User: The target is a subunit of cytochrome c oxidase, the terminal enzyme of the mitochondrial respiratory chain. What site does it offer this 84-residue minibinder?

Target sequence: MAEDIKTKIKNYQTAPFDSRFPNQNQTRNCWQNYLDFHRCEKAMTAKGGDVSVCEWYRRVYKSLCPISWVAAWDDRRAEGTFPGKI

Starting binder: PLRIPKKDIGASKYVQIIVLLGDEALFYELEVDPEEDYIEIPDYIIEEVARLIEREGYDKDPYFSFMSENGPKDFSLSDILRNQ

Predicted starting complex, target first:
């Protein structure tokens, strides 16, 4: 009984931070970096600049935002229904 | 307080809310009551949104983005009020 519990605890793994469900501060950062990336990309493309300068924003939002949020936001941008200002 | 059916959002434990009006954004996190079939937007949030509308102008309709594992579900304030 006690040995079974000890074995079960040993087999449980604590995952690293799961970005699928960020807290309020991470949600703010996720949202802002998603916006900043697409604003940066639009501005650089419009002036013929190097969009690679926008890469930091992309890396941050890819790390912070749940995949389902990014997928939905990408679809809405393509449809013209994205609620954020870009 | 305003209420939105849980099934319209799909949140299980908590929901994060982004309230958008013009260039302004407000951020909140709410625990979801497992025993209710709705998510309740408390009055303190409604009051903050009302102050935002007053500052930005009455002719704008704020958007509420409810974030969960299932992605964002968006409702304008007008939509929320219509369904009360």
């Amino acid at each position: 009984m006690a040995e079974d519990i000890k074995t079960k605890i040993k087999n449980y793994q604590t995952a690293p931070f799961d970005s699928r469900f960020p807290n309020q501060n991470q949600t703010r950062n996720c949202w802002q970096n998603y916006l900043d990336f697409h604003r940066c990309e639009k501005a650089m493309t419009a002036k013929g600049g190097d969009v690679s300068v926008c890469e930091w924003y992309r890396r941050v939002y890819k790390s912070l935002c749940p995949i389902s949020w990014v997928a939905a936001w990408d679809d809405r941008r393509a449809e013209g229904t994205f609620p954020g200002k870009i | 307080p305003l209420r939105i059916p849980k099934k319209d959002i799909g949140a299980s434990k908590y929901v994060q809310i982004i309230v958008l009006l013009g260039d302004e954004a407000l951020f909140y996190e709410l625990e979801v009551d497992p025993e209710e079939d709705y998510i309740e937007i408390p009055d303190y949030i409604i009051e903050e949104v009302a102050r935002l509308i007053e500052r930005e102008g009455y002719d704008k309709d704020p958007y509420f983005s409810f974030m969960s594992e299932n992605g964002p579900k968006d409702f304008s304030l007008s939509d929320i009020l219509r369904n009360q």

Expert: The site is a set of helices and neighboring loops, mixing aromatic target residues such as W31 and W69 with polar and charged ones such as T27 and R76. All structures and binding effects here are computed estimates that experiments would have to confirm. Each step makes substitutions in the working design, meaning the best binder so far.

User: Do P72->V and D74->A together make the binder less effective?

Expert: Yes, it is predicted to bind less effectively. Binder P72 rests against target W69, and binder D74 grazes target R76. The variant cannot be placed reliably, so its contacts are unknown, and neither substitution can be blamed alone. The starting binder remains the working design.

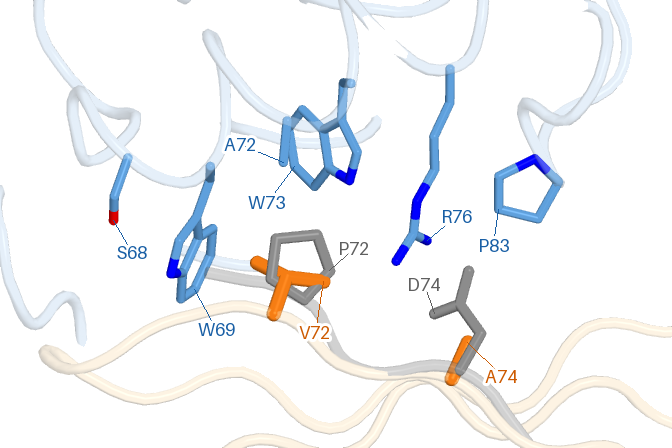
P72->V and D74->A on the earlier pose near target W69 and R76, with old side chains gray, new ones orange and target residues blue. In every panel, a dashed line is a polar contact in that particular model; the text counts only contacts that most of the models share.

User: How would Y28->Q change engagement with the target?

Expert: It weakens predicted engagement and is not kept. Binder Y28, on the second strand, has no steady target contact, and the variant has no dependable pose, so contacts do not explain the result.

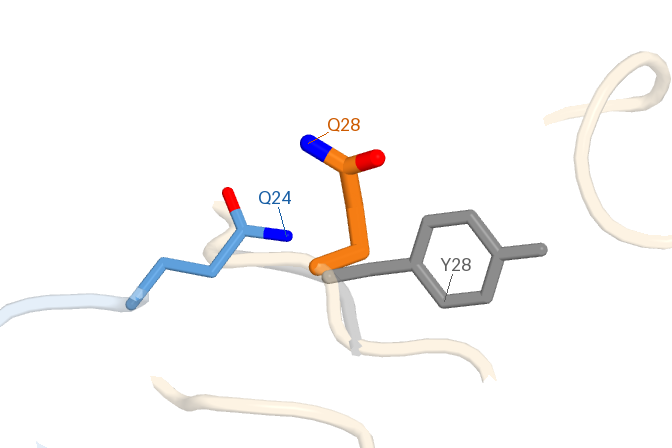
Y28->Q on the earlier pose, with target Q24.

User: I4->L with L20->E would impair recognition of the target. True?

Expert: True, modelled recognition is impaired, and both are dropped. Binder I4 lies in a loop without lasting target contact, while L20, on the first strand, lies against target W31. The variant's placement is uncertain. A carboxylate probably suits that aromatic surface poorly, though its effect is not isolated.

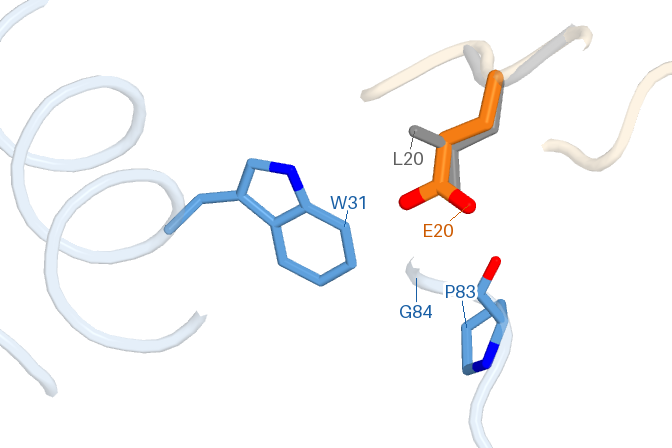
L20->E on the earlier pose, near target W31 and P83.

User: Is the Q16->R variant an improvement over the working design?

Expert: No, it is a predicted setback, so glutamine stays. Binder Q16, on the first strand, hydrogen-bonds to the backbone of target P22. With arginine, no clear binding arrangement emerges. A longer, positive side chain may fit badly here.

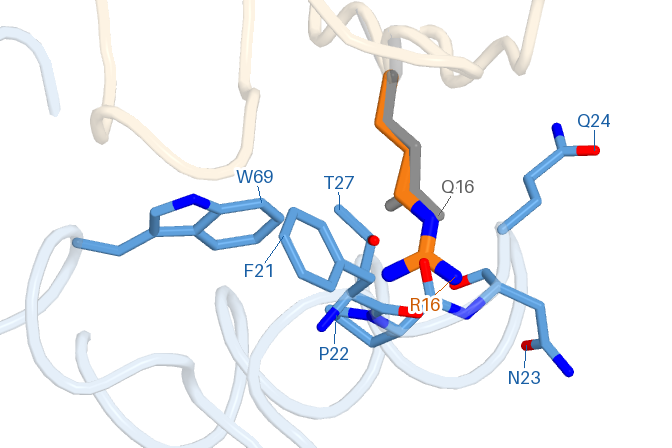
Q16->R on the earlier pose, near target P22, N23 and T27.

User: Classify the effect of Q16->D on binding as increased, decreased or unchanged.

Expert: Increased, in the prediction. The pose shifts, and binder D16 trades glutamine's bond to target P22 for a hydrogen bond and close packing with target T27. Binder E29 also gains a hydrogen bond to target N23. The short aspartate seems well suited to accepting a bond from threonine. The working design now carries D16.

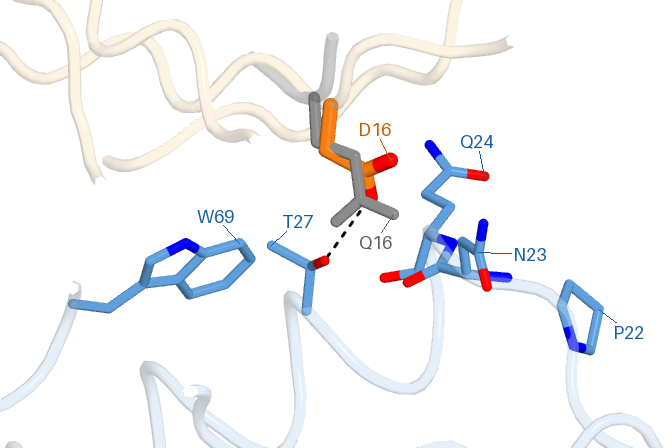
Q16->D with target P22, N23 and T27.

User: Does P72->R render the binder less effective?

Expert: Yes, predicted binding is far poorer, and proline stays. In the current pose, binder P72, on the fourth strand, sits against target A72 and R76. The variant has no reliable placement. Arginine may be too bulky there, and target R76 could repel its charge.

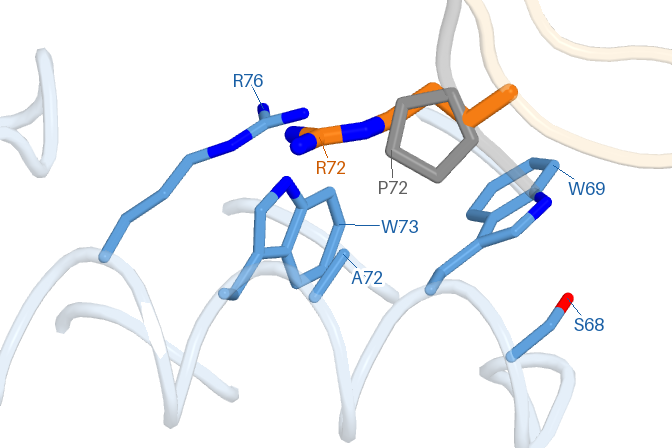
P72->R on the earlier pose, near target A72 and R76.

User: How would D16->Q with I18->N change engagement?

Expert: The pair weakens computed engagement and is set aside. Binder D16 bonds to target T27, while its strand neighbor I18 touches target T27 and W31. The variant's contacts cannot be assigned with confidence. Glutamine already ranks below aspartate at position 16, so any added cost of making position 18 polar is unclear.

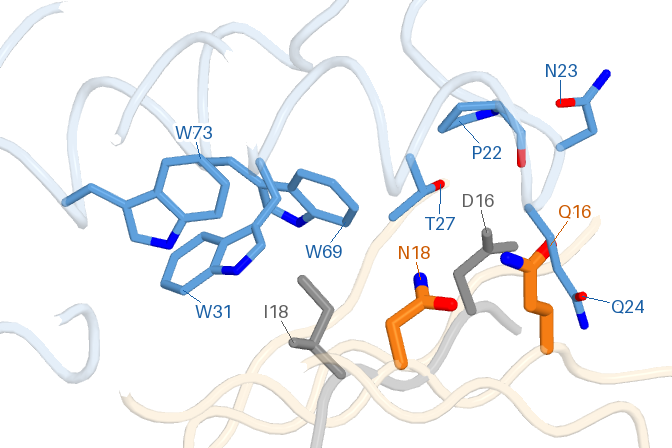
D16->Q and I18->N with target T27 and W31.

User: L20->P would impair recognition. True?

Expert: Not true; recognition is predicted to improve. Binder P20 meets target W31 and P83, just as leucine does in the working design. The pose shifts, and binder F27 loses its contact with target T27. The compact, nonpolar ring may let the surfaces settle together better, though the contacts alone do not explain the gain. P20 joins D16 in the working design.

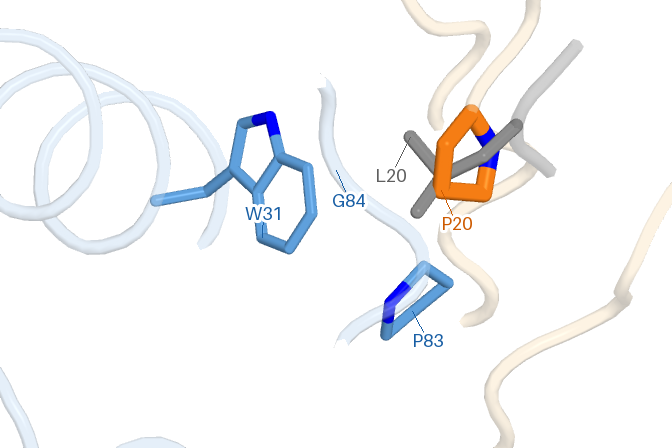
L20->P near target W31 and P83, with the old binder laid onto the new pose.

User: Is the D74->N variant an improvement?

Expert: No, predicted binding falls sharply, so aspartate stays. Binder D74, on the fourth strand, now forms a salt bridge with target R76, which asparagine only brushes. The pose shifts, and binder P72 loses both its packing and its backbone hydrogen bond with that arginine. Since asparagine is similar in size but neutral, the negative charge probably anchors this region.

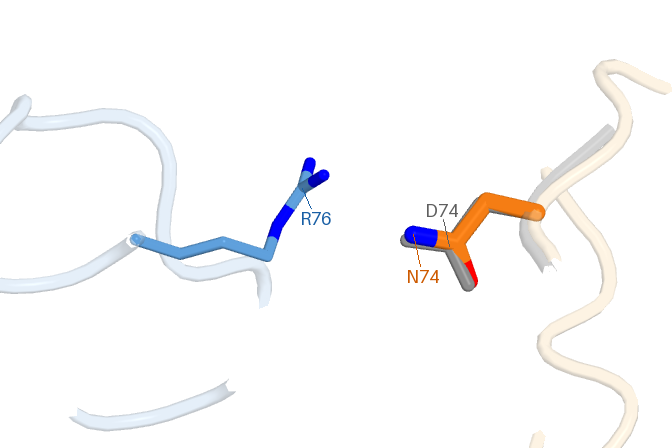
D74->N beside target R76, with the old binder laid onto the new pose.

User: With E56->I, is binding increased, decreased or unchanged?

Expert: Decreased, as modelled, and the substitution is dropped. Neither residue at this position on the binder's helix contacts the target consistently. Binder D23 even gains a salt bridge with target R39, so the contacts leave the decline unexplained.

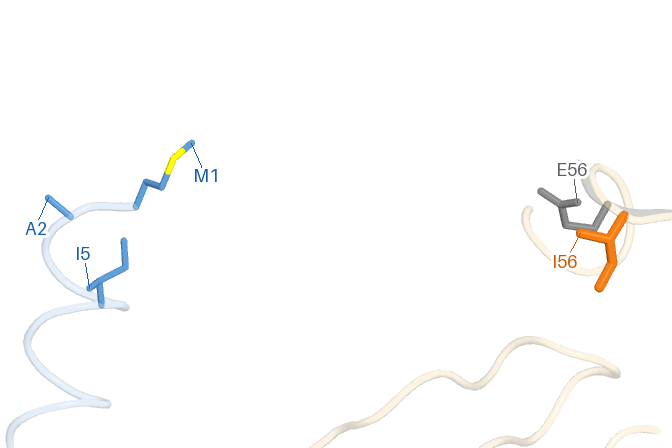
E56->I with target M1, A2 and I5.

User: Does M67->L make the binder less effective?

Expert: Yes, it is expected to bind less well. Binder M67, on the third strand, nestles against target W69 and W73. Leucine reaches the same rings, but the pose moves. Flexible, unbranched methionine may follow their surfaces better, and it is retained.

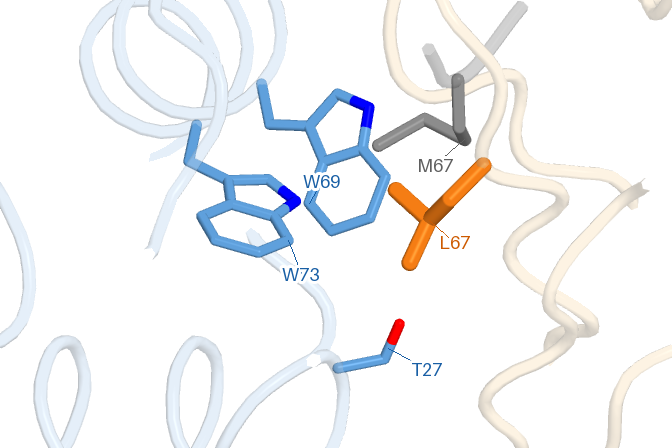
M67->L with target W69 and W73.

User: How would Y63->T with S68->L change engagement?

Expert: Together they greatly strengthen predicted engagement. On the third strand, binder Y63 only skims target P83, whereas the smaller T63 fits against it. At binder loop position 68, serine and leucine both make a backbone hydrogen bond to target W69. Elsewhere, binder D23 gains a backbone hydrogen bond to target R39, and binder A25 comes against target W31. The fit may be closer overall, but neither substitution can take sole credit. Both enter the working design.

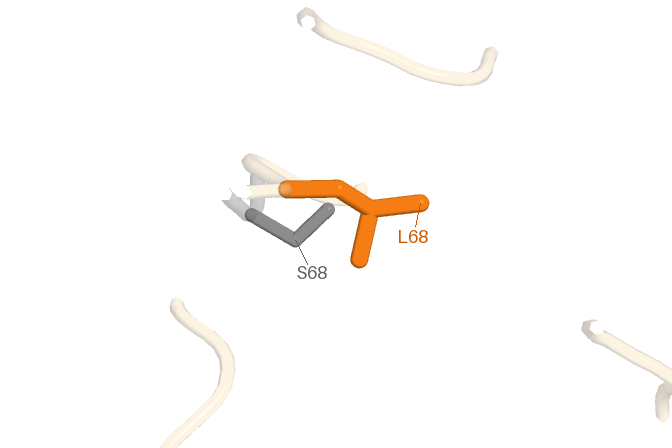
S68->L in the binder, with no target residue near enough to be drawn.

User: D23->S with N70->F would impair recognition. True?

Expert: True, computed recognition is severely impaired, and neither is kept. Both sit in binder loops: D23 has its backbone bond to target R39 and a salt bridge with target K85, while N70 hardly reaches target S68. No trustworthy pose emerges for the variant. Losing the charge pair is a plausible cause, but the bulky phenylalanine could also contribute.

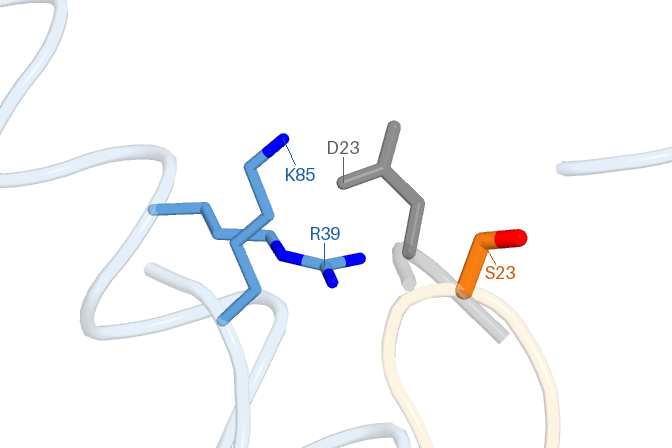
D23->S on the earlier pose, near target R39 and K85.

User: Does the F27->D variant improve on the working design?

Expert: No, it is a large predicted setback. Binder F27, on the second strand, lies across target Q24, R28 and W31 and makes a backbone hydrogen bond to Q24. Aspartate keeps only the R28 contact, and a new contact between binder P72 and target W73 does not compensate. The broad ring appears to cover a surface that a small charged group cannot, and F27 stays.

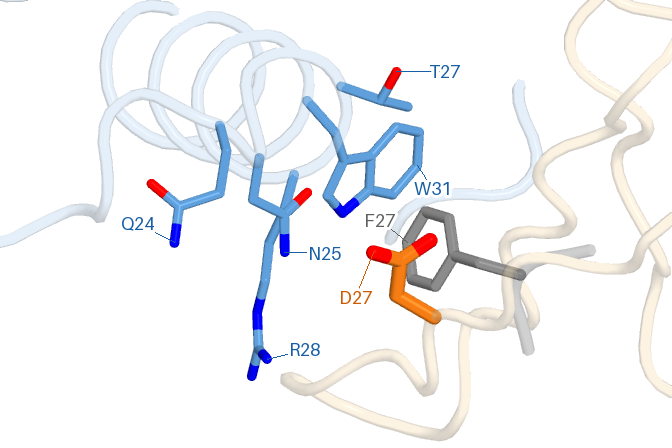
F27->D with target Q24, R28 and W31.

User: Classify the effect of P20->L with S65->W on binding as increased, decreased or unchanged.

Expert: Greatly decreased, by prediction, and both are dropped. Like proline, binder L20 meets target W31 and P83. On the third strand, binder S65 scarcely reaches target P83, while W65 spreads over target W73, R76 and P83. But the pose shifts, breaking the backbone bonds from binder D23 to target R39 and binder P72 to target R76, and parting binder A25 from target W31. Tryptophan's bulk may displace the binder, though leucine at position 20 also ranks below proline in the earlier comparison.

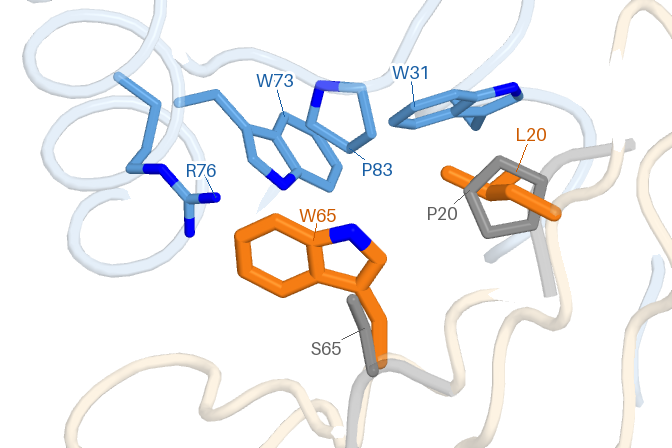
P20->L and S65->W near target W31, W73, R76 and P83, with the old binder laid onto the new pose.

User: Does P72->L render the binder less effective?

Expert: Yes, it is expected to bind far less effectively. Binder P72 now touches target W69, A72 and R76, with a backbone hydrogen bond to R76. Leucine meets target A72 and W73 instead, and binder F27 loses its packing against target Q24. Proline is kept; its shape and rigidity seem to matter, since even nonpolar leucine cannot stand in.

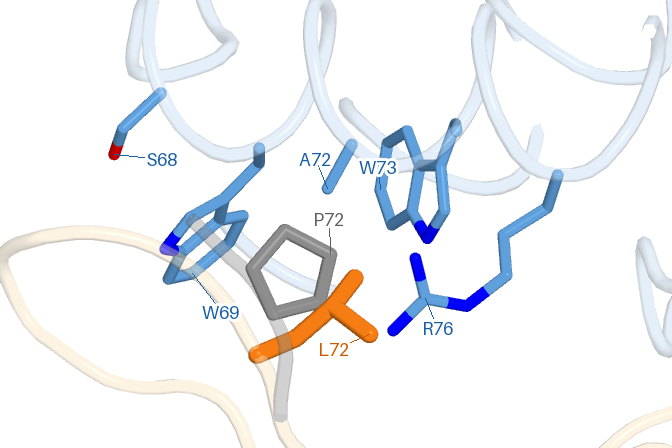
P72->L with target W69, A72, W73 and R76.

User: How would A25->E with N70->D change engagement?

Expert: Modelled engagement weakens greatly, so neither is kept. Binder A25, on the second strand, rests on target W31; glutamate instead hydrogen-bonds to target T27 and touches target W69 in a shifted pose. Binder position 70 loses its faint contact with target S68. The bond from binder D23 to target R39 also goes, as does the packing of binder F27 on target Q24. A charge beside target W31 may force the move, but the substitutions are not separated.

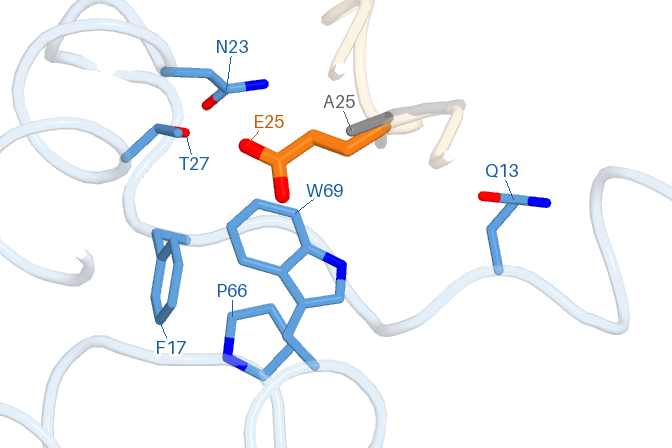
A25->E near target T27 and W69, with the old binder laid onto the new pose.

User: Which design ranks best overall?

Expert: The one carrying Q16->D, L20->P, Y63->T and S68->L, which is predicted to bind far better than the start.

Its sequence: PLRIPKKDIGASKYVDIIVPLGDEALFYELEVDPEEDYIEIPDYIIEEVARLIEREGYDKDPTFSFMLENGPKDFSLSDILRNQ

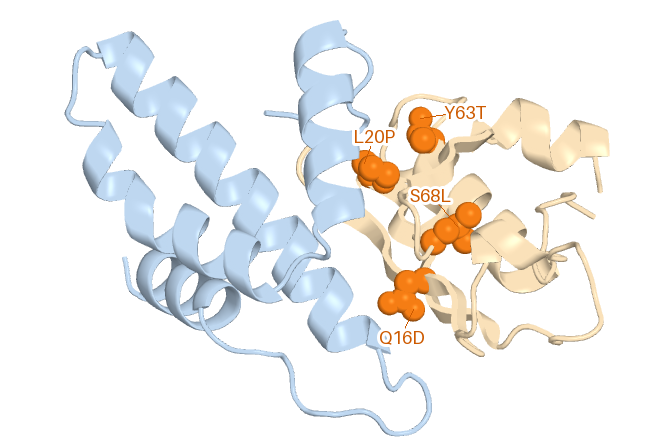
The final complex, with the target pale blue, the binder pale orange and side chains that differ from the start as orange spheres.

User: What does this target want from a binder?

Expert: The predictions favor closely fitted, largely nonpolar cover for its tryptophans. Binder I18, compact P20, small A25 and aromatic F27 surround target W31, while the binder's flexible M67 spans target W69 and W73. Binder P72 fits against target W69, A72 and R76. Binder T63, favored together with L68, joins P20 against target P83.

Around that surface, they favor well-placed acidic side chains: binder D16 bonding to target T27, binder D74 pairing with target R76 and, less certainly, binder D23 pairing with target K85. They disfavor arginine at binder position 16, replacing binder P72 or M67, neutralizing binder D74, and putting acidic groups where the binder covers target W31. New contacts also appear to be a poor trade when they come with the loss of established packing and backbone bonds.